The starting design was an 87-residue minibinder against a bacterial carbon monoxide dehydrogenase. Its third helix lay along the target's sheet, between target helices and loops, while the first and second helices made contacts on either side.

Target sequence: MKLEGSHTFKNISRQEVWDLLMDPDVIAKVMPGCEKMEPVGDDSYEAVLTVGFAAIKGKYTSKITLFDKNPPERYKLRVEGKGARGFLNGEVTITLEEKGGDTLLHYVAENQIGGPIAAVGQRLVGSAARMIVNQGFKALEKQFAERRKNR

Starting design: SEQEKKDNKVAKIIVDALKEMKKELSKPGLSVKEAQEIVNEIRKKSLEKVAKVVEGSPEAADYIEVAVLFLIFLGIESLLEFIIKNN

Folding the sequences together gives this model.
Amino acid sequence: MKLEGSHTFKNISRQEVWDLLMDPDVIAKVMPGCEKMEPVGDDSYEAVLTVGFAAIKGKYTSKITLFDKNPPERYKLRVEGKGARGFLNGEVTITLEEKGGDTLLHYVAENQIGGPIAAVGQRLVGSAARMIVNQGFKALEKQFAERRKNR
Amino acid sequence: SEQEKKDNKVAKIIVDALKEMKKELSKPGLSVKEAQEIVNEIRKKSLEKVAKVVEGSPEAADYIEVAVLFLIFLGIESLLEFIIKNN
Repeated sequence: MKLEGSHTFKNISRQEVWDLLMDPDVIAKVMPGCEKMEPVGDDSYEAVLTVGFAAIKGKYTSKITLFDKNPPERYKLRVEGKGARGFLNGEVTITLEEKGGDTLLHYVAENQIGGPIAAVGQRLVGSAARMIVNQGFKALEKQFAERRKNR
Repeated sequence: SEQEKKDNKVAKIIVDALKEMKKELSKPGLSVKEAQEIVNEIRKKSLEKVAKVVEGSPEAADYIEVAVLFLIFLGIESLLEFIIKNN
């Protein structure tokens, strides 16, 4: 599944944005169960999520690795999720572009499900992707309608 | 088919969870801790819905594990976006 987005940091330099994104405290804030995050190497961090509800009692690990750094312009995050029956591998590419006194951040995130659950995973990715595309078209149609009303 | 209908129901729960994360994390005045709690609660609520939809299915455990892994990834992406926009 592919996700992407962008954000403009007004009056913030590219180097300042870079320094924020390299901060280990920022990485800790995105990890599930952040109170138990542990560094497991240079630029690598691991956290454990314990799930206990209904028929599910399981331990899930997540690992984030920063790599392919080209400071202050671009880097990647490797996101790894692991359970008893399968895994998710994700990659986020983050690009920073300086626009005068502003900085434009663009990201692209992709993921893949593997292991014994892969067949279910691929079917769910397909269904979710179709729903996201259909919802995006509906949102665009709404924006065009609103612009016509306001103008 | 029954499998396709179940797949669509589970996929809808996951897509709705992402939409809810984006919506709730766009509200003004949230601390990072509050944002983390919102993501964790949405994940828990969504997994409970998935469990009910797939109850009794021969693939129930697989659906649930896929949902957990997806919701972990979506939570990470949503919190990263929150931190980017609020710093």

All structures and binding outcomes here were computed, and none was measured. Each step was compared with the template, meaning the best design up to that point.

For the Ile84His variant, binding to the target was predicted to deteriorate. Near the end of the third helix, isoleucine had nestled against target His7, Phe9 and Leu105. Histidine kept Leu105 but traded the other two for Leu21 and Ile94, and a polar ring probably suited those greasy surroundings poorly.

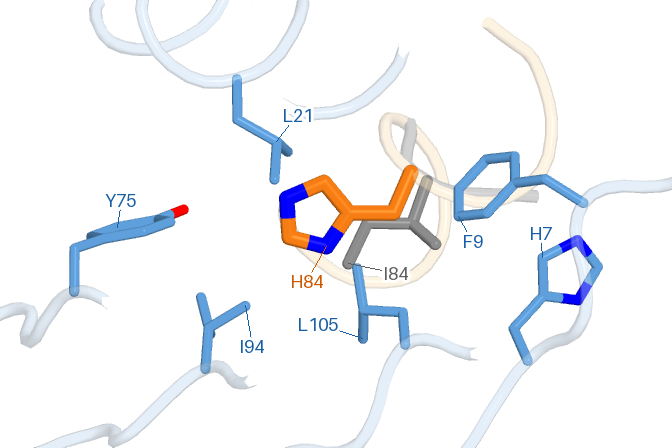
Ile84His near target His7, Phe9, Leu21, Ile94 and Leu105, with the old side chain gray, the new one orange and target residues blue. These views use one predicted model apiece and draw its polar contacts as dashes; some don't hold up in repeat predictions, and the text doesn't count them.

In the Ala61Asp variant, the modelled association was about as strong as in the template. Alanine, early in the third helix, only grazed target Arg85. Aspartate brought a backbone hydrogen bond to that residue, which apparently added little.

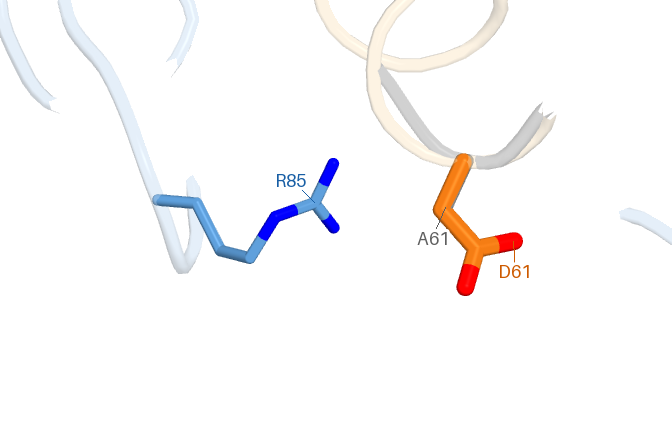
Ala61Asp beside target Arg85.

Swapping in Asp7Met/Val68Ile gave a weaker predicted binder. In the first helix, methionine touched target Arg123 and Leu124 but could not keep aspartate's salt bridge to Arg123. Binder Gln3 and Tyr63 also lost interactions with that arginine, while position 68 still met target Tyr60. Disruption around Arg123 was a plausible cause, though the substitutions were not tried separately.

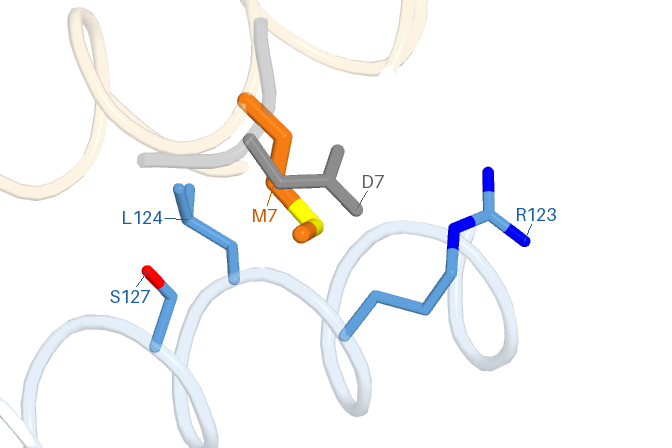
Asp7Met with target Arg123, Leu124 and Ser127.

For Tyr63Gln, the computed verdict was neutral. Glutamine preserved this third-helix position's contacts with target Val120 and Leu124 but dropped the hydrogen bond to Arg123, suggesting that this bond was dispensable on its own.

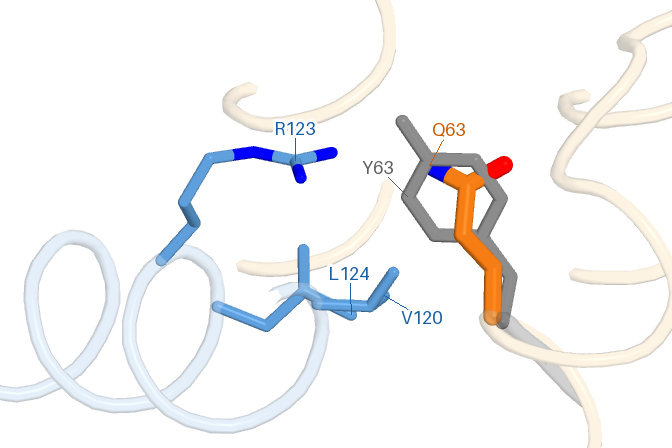
Tyr63Gln with target Val120, Arg123 and Leu124.

With Glu48Ser, expected affinity stayed about level. Glutamate in the second helix had leaned on target Phe53, which the shorter serine hardly reached. That contact seemed to be worth little.

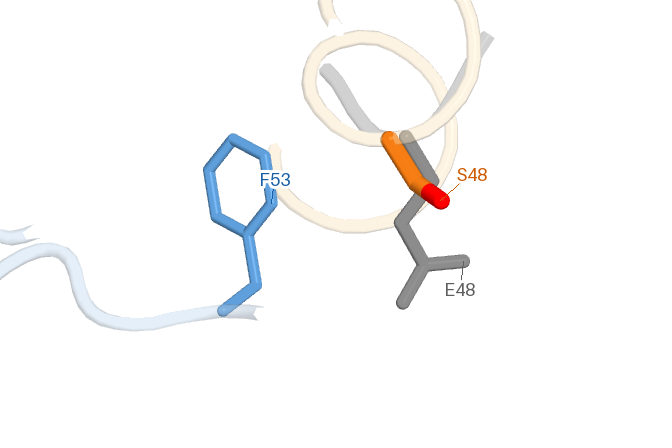
Glu48Ser beside target Phe53.

For Lys85Met, predicted binding persisted essentially unchanged. Both side chains rested against target His7 at the end of the third helix, so the positive charge appeared unnecessary.

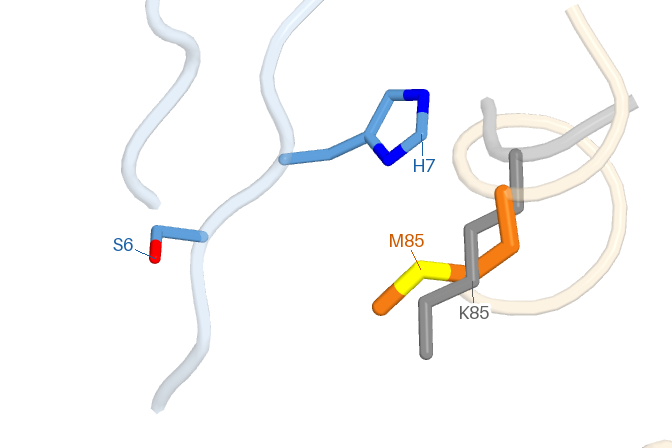
Lys85Met near target Ser6 and His7.

In the Ala11Val variant, the computed interaction roughly matched the template's. Valine kept alanine's contacts with Ser127, Ala128 and Met131 on a target helix and added Leu124. Meanwhile binder Val10 lost Leu124 and binder Val15 lost Ala128, so the extra bulk may simply have redistributed the first helix's contacts.

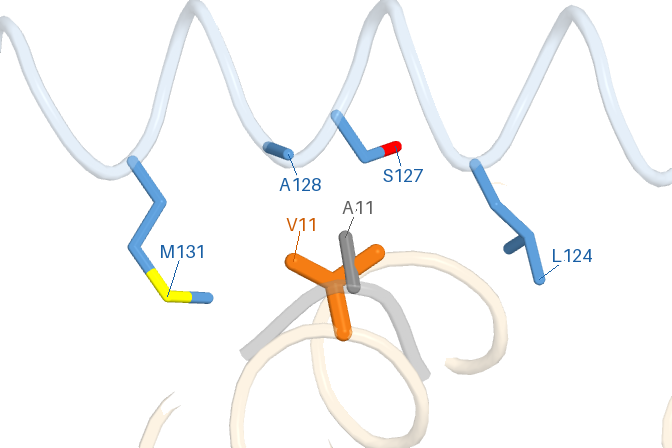
Ala11Val facing target Leu124, Ser127, Ala128 and Met131.

Swapping in Phe70Leu produced a stronger predicted binder. Phenylalanine, midway along the third helix, had touched target Met1, Leu88, Ile113 and Val125, and leucine retained only the last two. Farther along, binder Ile76 reached target Val79, and binder Glu81 gained a hydrogen bond to target Tyr107. The smaller hydrophobe may have let the helix settle better. This variant became the template.

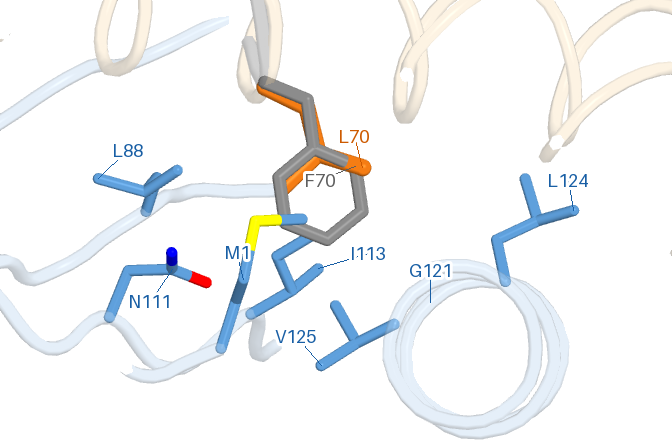
Phe70Leu among target Met1, Leu88, Ile113 and Val125.

The modelled verdict on Ile84Tyr was unfavorable. Tyrosine made a backbone hydrogen bond to target His7 and touched Leu21, Leu105 and Tyr107, but gave up isoleucine's nonpolar contacts with His7 and Phe9. Histidine had lost the same ones, so the site seemed to fit a branched aliphatic side chain better than either ring.

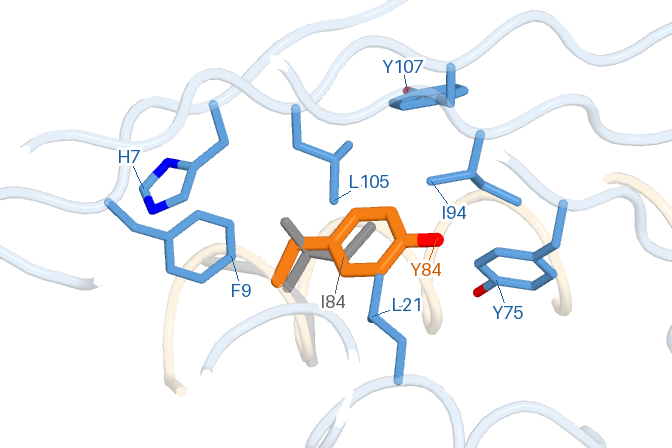
Ile84Tyr near target His7, Phe9, Leu21, Leu105 and Tyr107.

For Gln36Asp/Leu47Phe, both in the second helix, predicted affinity fell. Glutamine had hydrogen-bonded to the target backbone at Lys29 and Met31, whereas aspartate touched Pro32 and bonded to the backbone of Gly33. Phenylalanine kept leucine's contact with target Phe53 and added Val51. Aspartate cannot donate hydrogen bonds as glutamine does, which may have mattered, but the bulkier ring could also have been responsible.

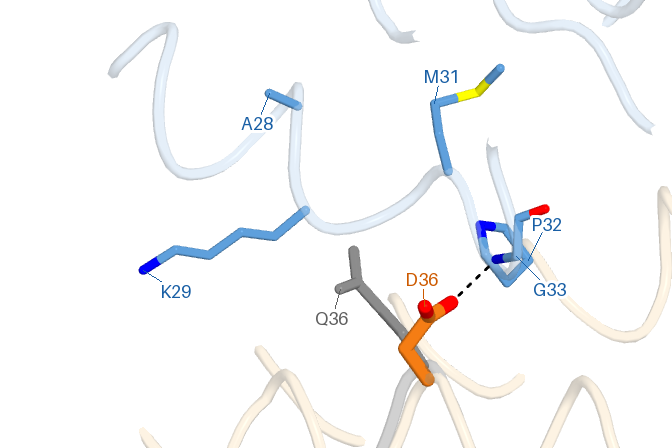
Gln36Asp beside the target stretch from Ala28 to Gly33.

With Leu80Ser, binding was expected to worsen. Both residues touched target Val30 from the third helix, but serine offers far less nonpolar surface and probably left a hydrophobic patch underfilled. The hydrogen bond from binder Lys22 to target Tyr107 also disappeared.

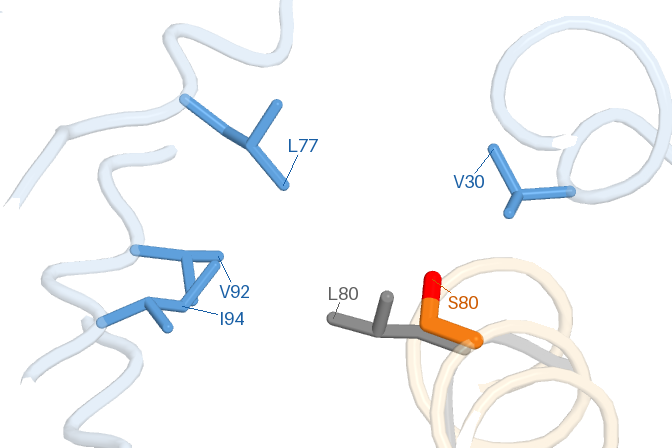
Leu80Ser with target Val30, Leu77, Val92 and Ile94.

In the Val66Ile variant, the predicted association was weaker than in the template. Valine in the third helix had fitted against target Ile113, Ile117, Val120, Gly121 and Leu124. Despite being larger, isoleucine lost Val120 and Leu124, and binder Leu70 lost target Ile113. The space against Gly121 was probably too tight for the extra carbon.

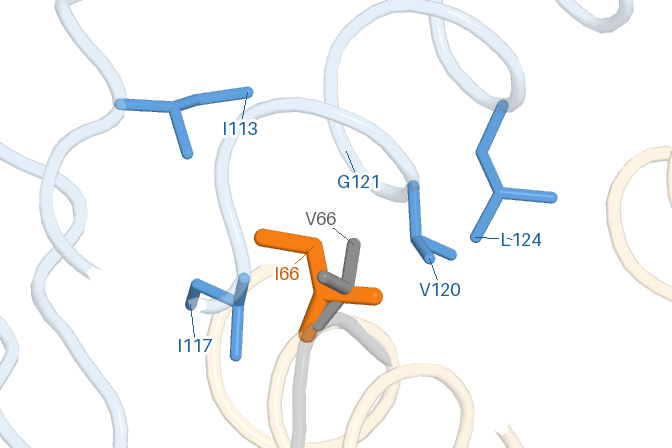
Val66Ile among target Ile113, Ile117, Val120, Gly121 and Leu124.

Swapping in Glu81Asp/Asn87His yielded a stronger binder by prediction. Aspartate kept the hydrogen bond to target Tyr107 and also lay against that residue, while the terminal histidine touched target Leu20 as asparagine had. Binder Asn40 gained a hydrogen bond to the backbone of target Gly33. A snugger fit at Tyr107 may have helped, but neither substitution could be credited alone. Both went into the template.

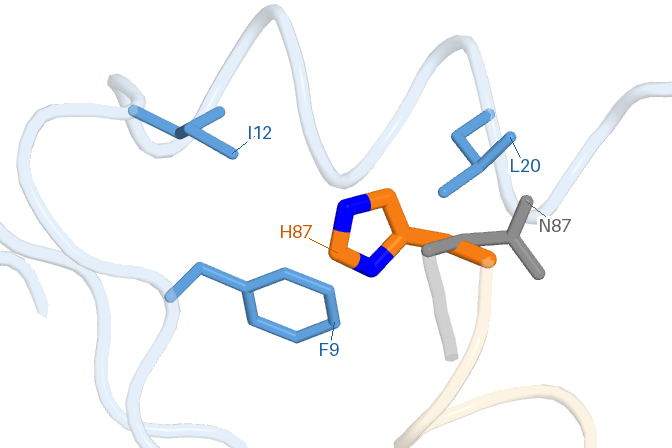
Asn87His near target Phe9, Ile12 and Leu20.

For Glu77Ile, the computed verdict was favorable. Glutamate in the third helix had touched target Leu3 and hydrogen-bonded to Tyr107. Isoleucine gave up both and sat against Ala109. Taking a charge off this largely nonpolar stretch of sheet may have outweighed the lost bond, especially with binder Asp81 still bonded to Tyr107. The substitution was carried forward.

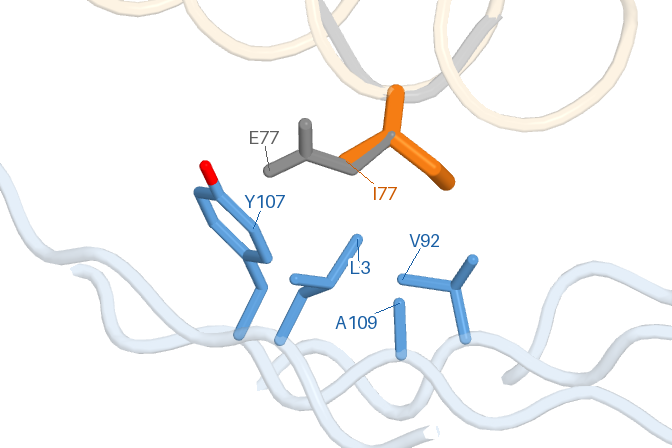
Glu77Ile with target Leu3, Val92, Tyr107 and Ala109.

With Ile76Glu, modelled affinity stayed about level. The neighboring isoleucine had contacted target Val30, Pro32 and Ile64. Glutamate kept only Pro32 but found a hydrogen bond to Ser62, which perhaps offset the lost hydrophobic contact. The template kept isoleucine.

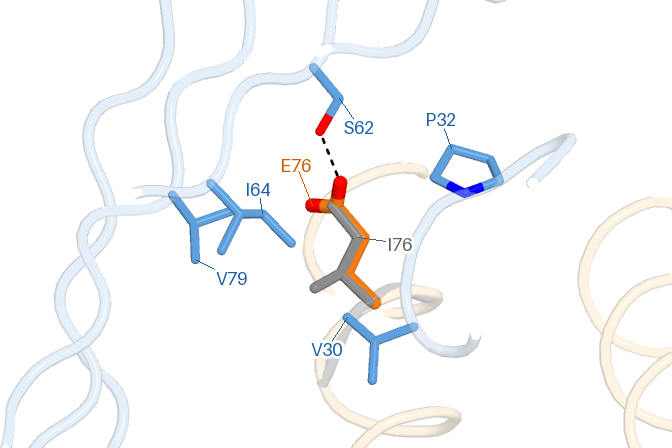
Ile76Glu with target Val30, Pro32, Ser62 and Ile64.

For Glu48Leu, predicted binding remained much the same. Leucine rested on target Phe53 as glutamate had. Together with the serine result, this suggested a position fairly indifferent to size and polarity.

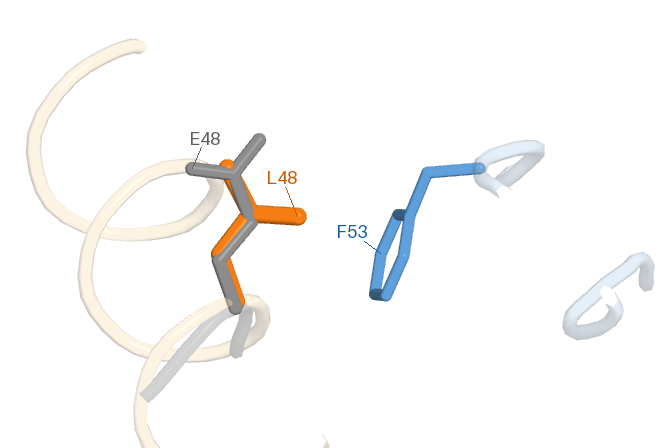
Glu48Leu beside target Phe53.

In the Leu69Lys variant, the computed interaction was weaker than the template's. Leucine in the third helix had sat among target Tyr60, Gly81, Lys82, Phe87 and Leu88. Lysine lost Tyr60 and Gly81, while gaining Ile117 and a hydrogen bond to the Gly86 backbone. Binder Glu65 also lost its hydrogen bond to target Tyr60. Placing a charge in this mostly nonpolar pocket probably cost more than the new contacts returned.

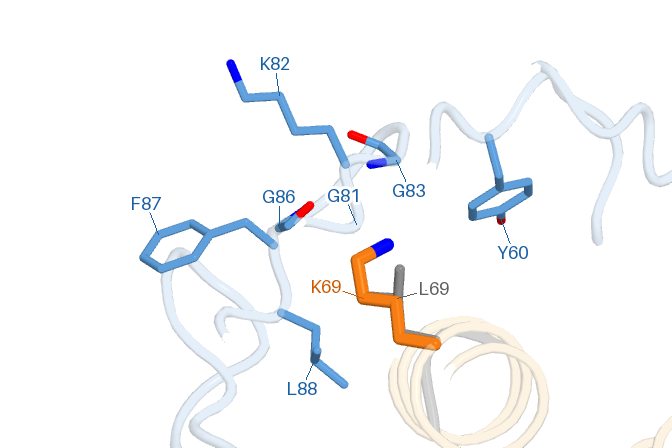
Leu69Lys among target Tyr60, Gly81, Lys82, Gly86, Phe87 and Leu88.

Swapping in Ala61Glu left the design predicted to bind much like the template. Glutamate kept the contact with target Arg85 and added a salt bridge. As with aspartate, the new polar interaction brought no clear gain, perhaps because binder Asp62 already paired with that arginine.

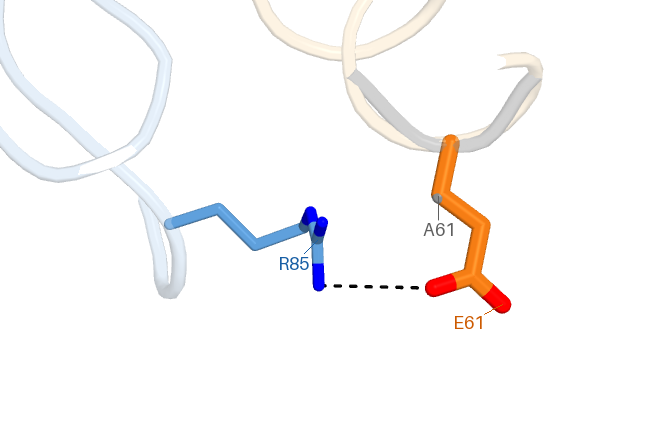
Ala61Glu beside target Arg85.

The best design overall carried Phe70Leu/Glu77Ile/Glu81Asp/Asn87His. It was predicted to bind far better than the starting design, and its interface was modelled with confidence.

Final design: SEQEKKDNKVAKIIVDALKEMKKELSKPGLSVKEAQEIVNEIRKKSLEKVAKVVEGSPEAADYIEVAVLLLIFLGIISLLDFIIKNH

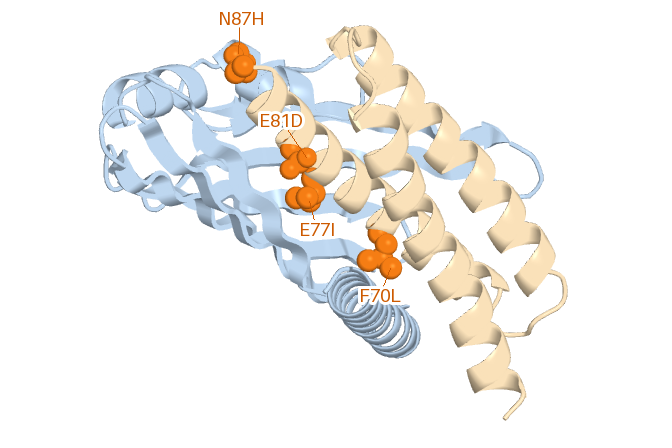
The final complex, with the target pale blue, the binder pale orange and side chains that differ from the start as orange spheres.

For this target, the predictions favored a third helix with an aliphatic face of carefully matched size. That meant binder Val66 against target Gly121, Leu69 by Tyr60 and Phe87, Leu70 by Ile113 and Val125, Ile77 over Ala109, Leu80 on Val30, and Ile84 by His7 and Phe9. They disfavored extra bulk at 66 or 70, lysine at 69, glutamate at 77, serine at 80 and polar rings at 84.

Around that core, the preferred design kept binder Asp7 paired with target Arg123, Gln36 bonded to the backbone of target Lys29, and Asp81 bonded to target Tyr107, although these preferences rested on paired substitutions. Binder Glu65 and Phe73 were also well embedded but were never varied. Positions 11, 48, 61, 63, 76 and 85 tolerated the replacements tried without predicted benefit, so a close hydrophobic fit looked more valuable than simply adding contacts.